Antibody recognition of an Asgard acyl carrier protein

The target was an acyl carrier protein from the Asgard group, and the binder an antibody Fv. All structures and outcomes described here were computed, with designs judged at their predicted interfaces, and none was measured.

Target: MSKLGRFNQLVCEVFKVNESDLSDSATPDDIEDWDSVTHMDLMALFEEEWALGLDVEEITEMTSIGLMKEILRKHGVDL

Starting design: VH: EVKLVESGGDLVKPGGSLKLSCAASGFTFSSYSMSWVRQTPDKRLEWVATIRVPRNKTYYPDSVKGRFTISRDNAKNTLYLQIDSLKSEDTAIYFCARLGSFDVMDYWGQGTSVTVSS VL: DIVMTQSPATLSVTPGDRVSLSCRASQTVEIFVHWYQQKSHESPRLLIKFALLLESGIPSRFSGSGSGSDFTLSINSVEPEDVGVYYCQNSWTIRSTFGGGTKLEIK

Co-folded model of the target and the binder:
């Protein structure tokens, strides 16, 4: 599975959405099950999947699907 | 400069109704979720309503649910709080607040005072 | 609802003192705690967000620490203009709750 495919799988699983809901502009306001709790669940899964150490500023800047991808790419995750 | 200005606070009797307004300027109002927070006479802060963009879904604590209604008019850059069936415990200063990510309240208005007494 | 407990209720200090204000959550809220300052006759002002991050325009003498359920706001050298009440807020769920506040005053 591609890293982008795995990203989509993790996001859809945690936020209980379909891939069609994952536009880069989608935010917590667009996705009902995206809240503080599920956000941190997802951050933990990203850190485990790709052996990352995300700091508080990075975690709190991941406020859209596109921003998640951008920050993960900065950590060398080839999405 | 972000600015929030509340109005509409008054002295009212138990069982009465009041509509508060919050005029917003200095930012794209329609892009931000908003909340009302009240400060009771003992200086405690209590969240009482949130409206989230873009679908304007609303949320309330059990203490006010069914009596309070948050709404907004994006064309007028104005947030509202309708307060019905007023009780003495609703006596407070009511602030509107702009929400940043994950409901941090990054800007607050000056507050408007509501007093409920017989 | 998550109970936020602040201590002490009142803190009397001398200018230049280093002070620490405590906020404890009744359950883990991870990093979703924010700190506000309310001066007399004013509205609250955001100081620290997500436990650690200093808001733009806030003096560097303010700092935040903690995660999980135990949080601290520190002022490394209190100035007279710091007098006021300090509140913590949890935003772990939509049902935000606030601590009861710590009043900071000058001796």
């Amino acid at each position: 599975m591609s890293k982008l495919g795995r990203f989509n799988q993790l996001v859809c699983e945690v936020f209980k959405v379909n891939e069609s809901d994952l536009s880069d502009s989608a935010t917590p306001d667009d996705i009902e099950d995206w809240d503080s709790v599920t956000h941190m669940d997802l951050m933990a899964l990203f850190e485990e999947e790709w052996a990352l150490g995300l700091d508080v500023e990075e975690i709190t800047e991941m406020t859209s699907i596109g921003l998640m991808k951008e920050i993960l790419r900065k950590h060398g995750v080839d999405l | 400069e972000v600015k929030l200005v509340e109005s509409g606070g008054d002295l009212v009797k138990p069982g009465g109704s009041l509509k508060l307004s919050c005029a917003a300027s200095g930012f794209t109002f329609s892009s931000y979720s908003m909340s009302w927070v009240r400060q009771t006479p003992d200086k405690r802060l209590e969240w009482v309503a949130t409206i989230r963009v873009p679908r304007n879904k609303t949320y309330y604590p059990d203490s006010v649910k069914g009596r309070f209604t948050i709404s907004r008019d994006n064309a007028k850059n104005t947030l509202y709080l309708q307060i019905d069936s007023l009780k003495s415990e609703d006596t407070a200063i009511y602030f509107c607040a702009r929400l940043g990510s994950f409901d941090v309240m990054d800007y607050w208005g000056q507050g408007t005072s509501v007093t409920v007494s017989s | 609802d998550i109970v936020m407990t602040q201590s002490p209720a009142t803190l009397s200090v001398t200018p230049g003192d280093r002070v620490s204000l405590s906020c404890r959550a009744s359950q883990t809220v991870e990093i979703f705690v924010h700190w506000y300052q309310q001066k007399s006759h004013e509205s609250p002002r955001l100081l620290i967000k997500f436990a650690l991050l200093l808001e733009s325009g806030i003096p560097s003498r303010f700092s935040g620490s903690g995660s999980g359920s135990d949080f601290t706001l520190s002022i490394n050298s209190v100035e007279p203009e710091d007098v006021g009440v300090y509140y913590c807020q949890n935003s772990w769920t939509i049902r935000s709750t606030f601590g009861g506040g710590t009043k900071l005053e000058i001796k």

Numbering runs sequentially along each chain, with HC and LC marking the antibody's heavy and light chains. In the starting design, HC CDR-H2 met an acidic target loop, R52 forming a salt bridge with target D29 and K57 with target E32. HC F102 lay against target D35, S36 and H39. The LC loops covered helical surface around target S36, V37, M40, V56, E57 and T60, mostly with aromatic and aliphatic side chains. This design was the first incumbent, the running best on which each trial was built.

Trial 1. HC R52→W / LC L53→Y altered the salt bridge to target D29 and a leucine resting on target V56 and E57. Predicted affinity fell sharply. W52 hydrogen-bonded to D29, and Y53 kept the leucine's contacts while bonding to the E57 backbone. Losing the charge pair may have outweighed these gains.

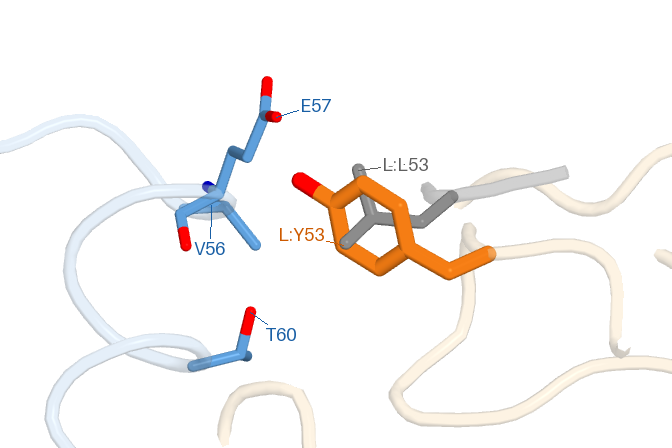
LC L53→Y beside target V56, E57 and T60, with the old side chain gray, the new one orange and target residues blue. Here and below, any dashes link polar atoms that lie close in one sampled model; the description keeps to bonds found in a majority of the models.

Trial 2. HC R55→I / LC F50→H replaced an arginine bonded to the backbone of target D30 and a ring lying on target T60. The modelled interaction weakened. H50 still met T60, but I55, whose side chain cannot hydrogen-bond, made no lasting contact. HC F102 also lost target D35 and S36, so several losses may have contributed.

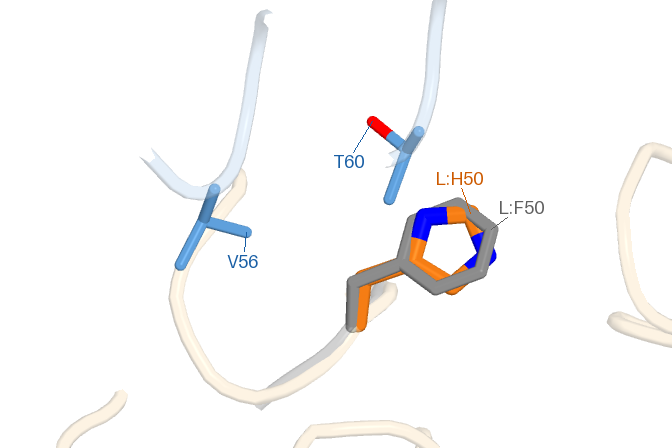
LC F50→H with target V56 and T60.

Trial 3. HC R52→K / LC F50→D changed the partners of target D29 and T60. The variant underperformed badly in silico and could not be placed reliably. Lysine preserved the charge, so suspicion fell more on aspartate, which is costly to bury and would lie near acidic target E57.

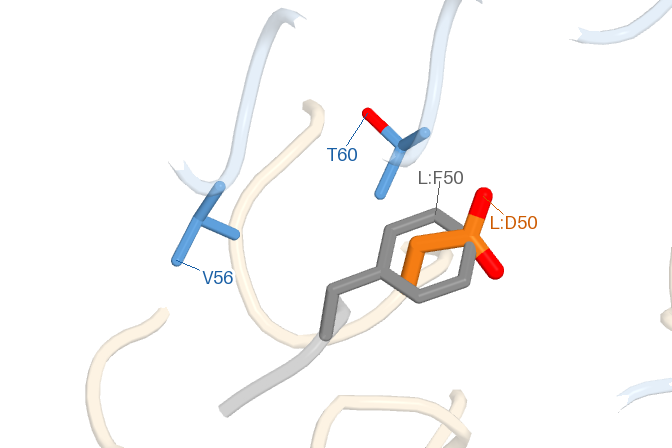
LC F50→D with target V56 and T60.

Trial 4. LC I31→L / LC F50→Y made conservative changes against target V56 and T60, respectively. Predicted affinity decreased. Both residues kept their partners, leaving the loss unexplained by contacts.

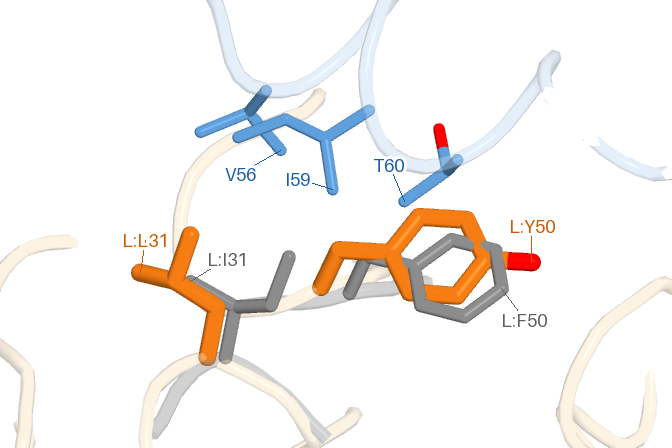
LC I31→L / LC F50→Y with target V56, I59 and T60.

Trial 5. HC S31→D / HC N56→G involved two residues without steady target contact. The modelled interaction was essentially unchanged, and the incumbent stayed. Neither replacement engaged the target, consistent with peripheral positions.

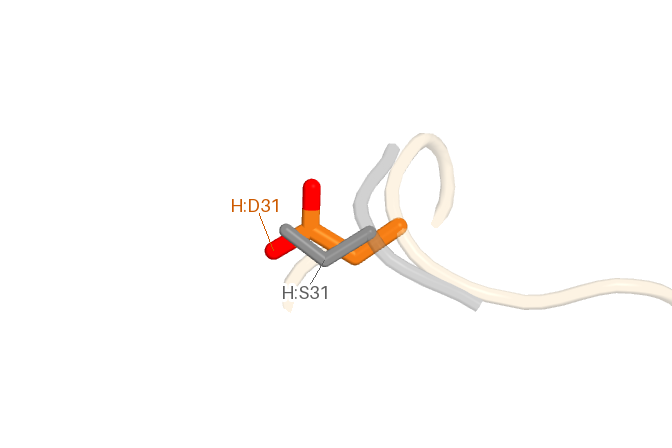
HC S31→D, with no target residue near enough to draw.

Trial 6. HC F102→R / LC I31→V exchanged the CDR-H3 ring on target D35, S36 and H39 and shortened the side chain on target V56. Predicted affinity dropped steeply. No dependable pose emerged; a flexible, charged arginine was probably a poor substitute for a flat packing surface.

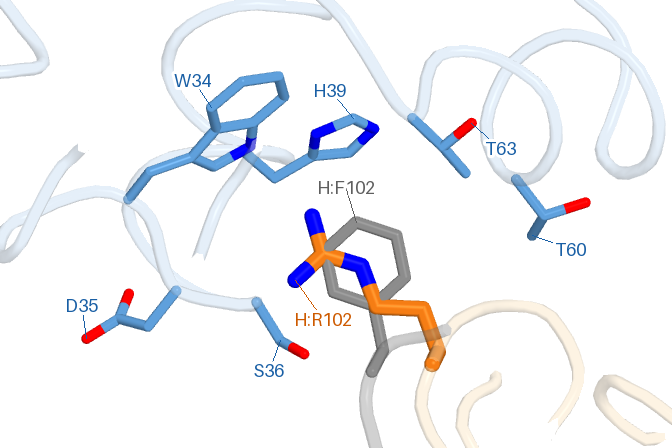
HC F102→R among target W34, D35, S36, H39, T60 and T63.

Trial 7. HC V53→R / HC F102→D put charges in place of a valine touching target D29 and that same ring. The modelled interaction became much weaker, and the pose was uncertain. Aspartate may have both removed packing and repelled target D35, though the arginine could share responsibility.

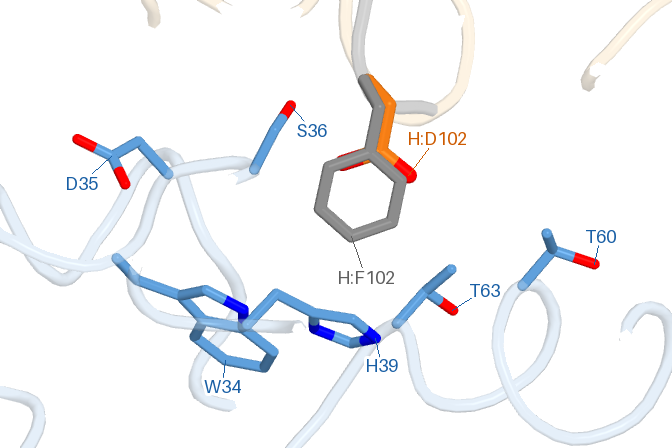
HC F102→D among target W34, D35, S36, H39, T60 and T63.

Trial 8. HC S33→W / LC S91→T enlarged a CDR-H1 serine that only grazed target D29 and a CDR-L3 serine with a backbone hydrogen bond to target S36. The pair outperformed the incumbent in silico and replaced it. T91 kept its bond, while W33 lay against target P28 and D29 and hydrogen-bonded to D29. Indole offers both a broad face and an NH donor, making it the likelier, though not isolated, source of the gain.

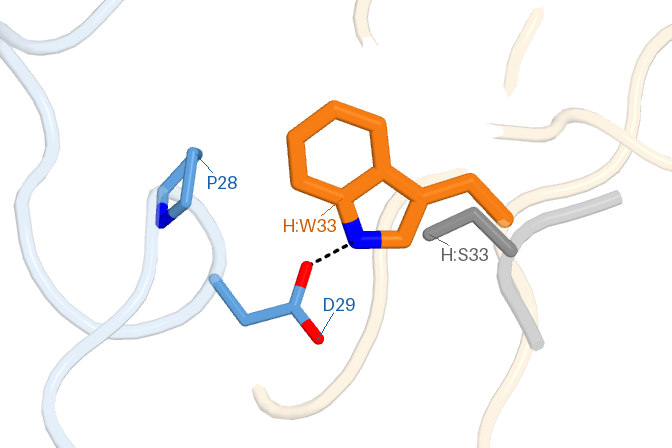
HC S33→W with target P28 and D29.

Trial 9. LC E30→L / LC L53→R changed residues lying on target M40 and on target V56 and E57, respectively. Predicted affinity decreased greatly. L30 retained M40, and R53 gained a hydrogen bond to target T60 and a salt bridge to target E61. However, R53 left V56 and LC W92 lost M40, suggesting that the polar links did not repay the nonpolar packing given up.

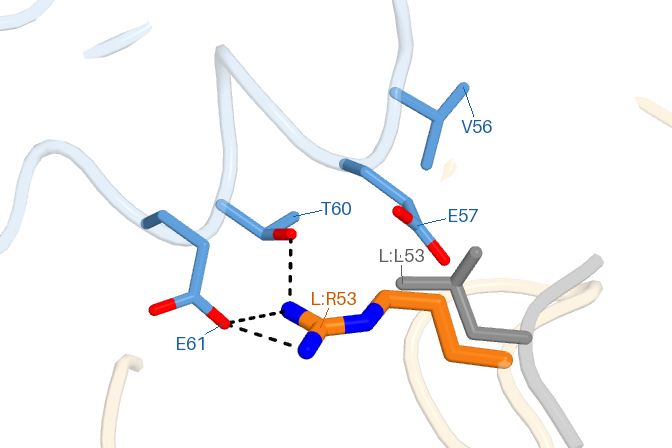
LC L53→R with target V56, E57, T60 and E61.

Trial 10. LC L52→V / LC S96→T trimmed a leucine on target V56 and added a methyl to a serine with no steady contact. The modelled interaction strengthened, and both edits were carried forward. V52 still met V56 and T96 stayed off the target, so the contacts offered no explanation.

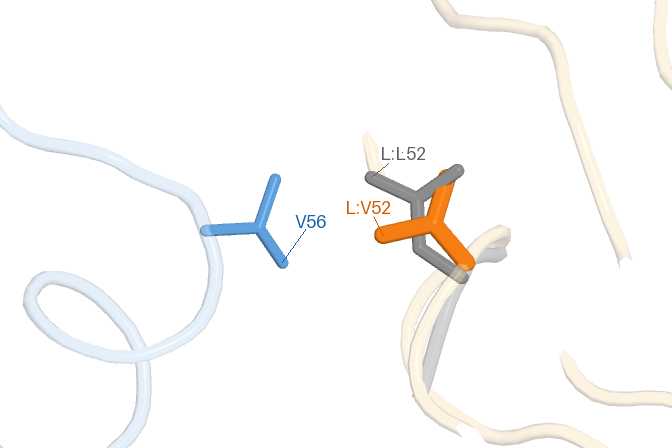
LC L52→V with target V56.

Trial 11. HC V53→L / LC W92→H altered a valine now only brushing target D29 and a tryptophan spanning target S36, V37 and M40. The variant underperformed in silico. HC L53 remained marginal, while H92 reached only V37, probably because its smaller ring could not cover the patch.

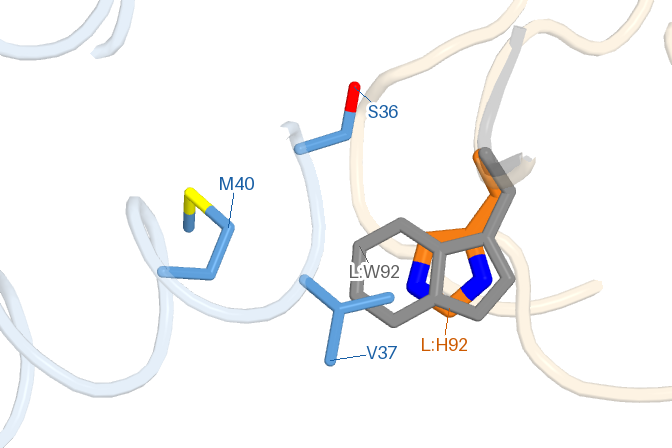
LC W92→H with target S36, V37 and M40.

Trial 12. HC F102→R / LC E30→W replaced the ring on target S36 and H39 and the glutamate on target M40. Predicted affinity fell far below the incumbent's, with no trustworthy pose. As in trial 6, losing the phenylalanine was a plausible cause, although the bulky tryptophan might also have interfered.

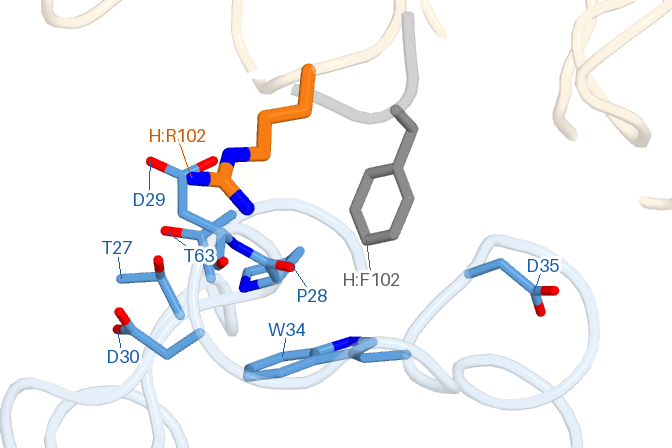
HC F102→R, with the variant overlaid on the earlier design's pose, near target T27, P28, D29, D30, W34, D35 and T63.

Trial 13. LC F32→Q / LC F50→T swapped two rings, one on target S36 and M40 and one on target T60, for smaller polar groups. The modelled interaction weakened drastically. The complex could not be predicted with confidence, perhaps because too much nonpolar surface had gone.

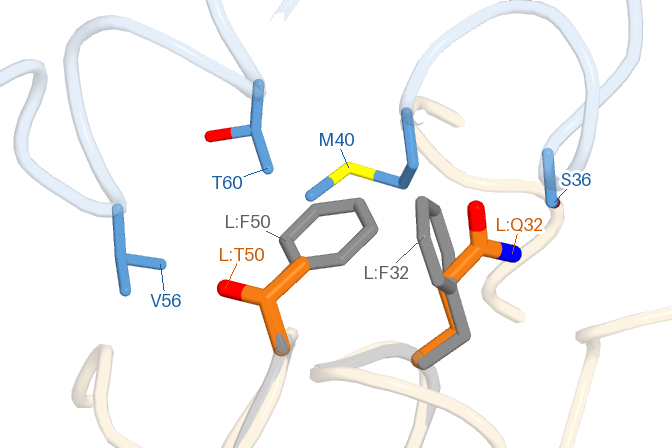
LC F32→Q / LC F50→T, overlaid on the earlier design's pose, with target S36, M40, V56 and T60.

Trial 14. HC P54→A / HC S101→P removed a proline touching target D29 and introduced one where serine scarcely reached target T63. Predicted affinity increased, and this became the incumbent. A54 kept the packing, and both it and HC V53 made backbone hydrogen bonds to D29. P101 settled against T63, and HC F102 gained target T60. Alanine has the backbone NH that proline lacks, while the new proline may have steadied CDR-H3; either could have helped.

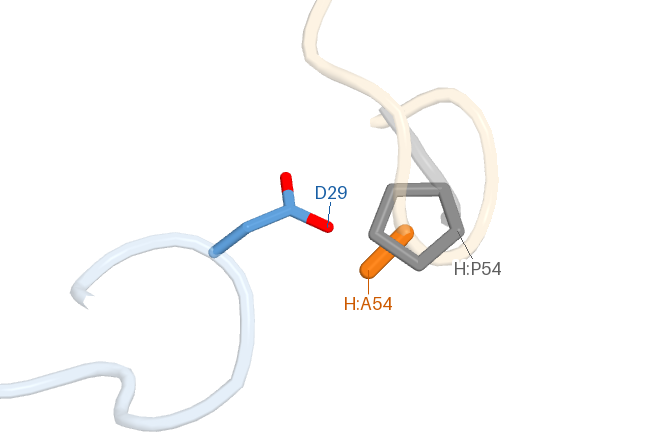
HC P54→A with target D29.

Trial 15. LC L53→H / LC W92→Q changed the residues covering target V56 and E57 and target S36, V37 and M40. In silico, the variant underperformed by a wide margin. H53 merely skimmed E57, and Q92 held only V37. Both hydrophobic patches lost cover, which probably accounted for the decline.

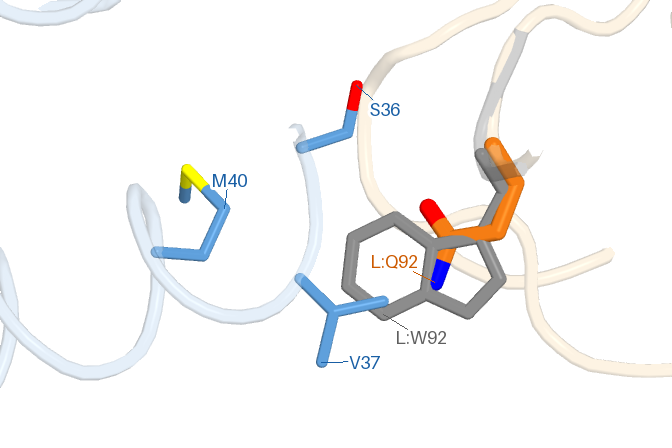
LC W92→Q with target S36, V37 and M40.

Trial 16. HC Y59→N / LC F50→Q replaced a tyrosine lacking steady contact and the ring on target T60. The modelled interaction grew weaker. N59 stayed clear of the target, Q50 still touched T60, and LC L53 gained T60, but HC F102 lost target S36. Phenylalanine may simply have fitted position 50 best, although every substitution there came with another edit.

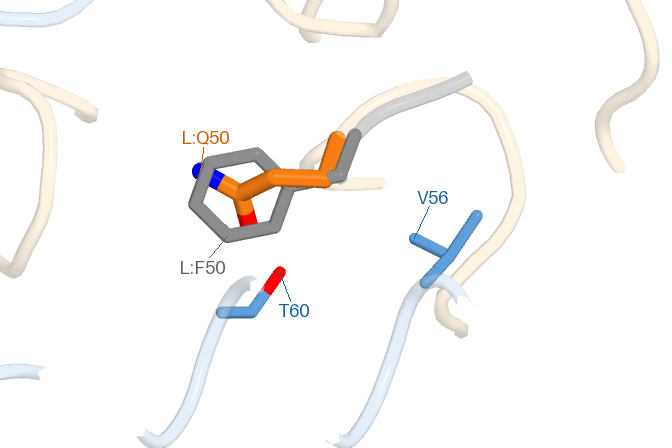
LC F50→Q with target V56 and T60.

The best design overall came from trial 14 and carried HC S33→W / P54→A / S101→P and LC L52→V / S91→T / S96→T. It far outperformed the starting design in silico, with a confidently predicted interface.

Final design: VH: EVKLVESGGDLVKPGGSLKLSCAASGFTFSSYWMSWVRQTPDKRLEWVATIRVARNKTYYPDSVKGRFTISRDNAKNTLYLQIDSLKSEDTAIYFCARLGPFDVMDYWGQGTSVTVSS VL: DIVMTQSPATLSVTPGDRVSLSCRASQTVEIFVHWYQQKSHESPRLLIKFAVLLESGIPSRFSGSGSGSDFTLSINSVEPEDVGVYYCQNTWTIRTTFGGGTKLEIK

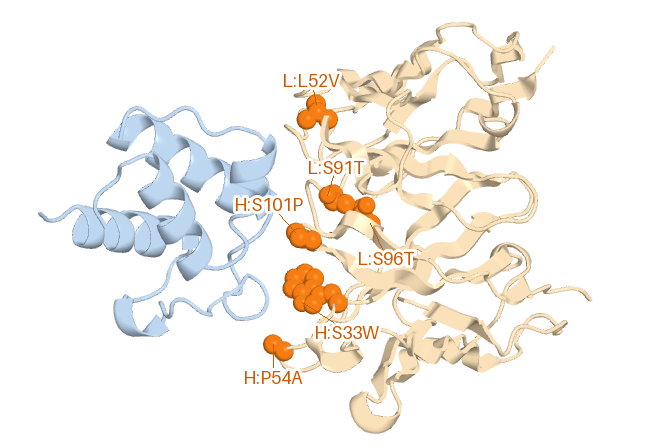
The final complex, with the target pale blue, the binder pale orange and side chains differing from the start as orange spheres.

On the target's acidic loop, the predictions favored hydrogen-bond donors around D29, supplied by HC W33 and the backbone of HC V53 and A54, with HC K57 pairing with target E32. Variants replacing HC R52 or R55 fared worse, although neither arginine was among the final contacts.

On the helices, the predictions favored broad nonpolar cover: LC F32 and W92 over target S36 and M40, LC F50 on target T60, and HC F102 across target S36, H39 and T60. Aliphatic LC I31, V52 and L53 suited target V56, and HC P101 suited target T63. Because edits came in pairs, these individual preferences remain inferences. The predictions argued against replacing those rings with charged or smaller polar side chains, and against trading cover of target V56 or M40 for new polar contacts.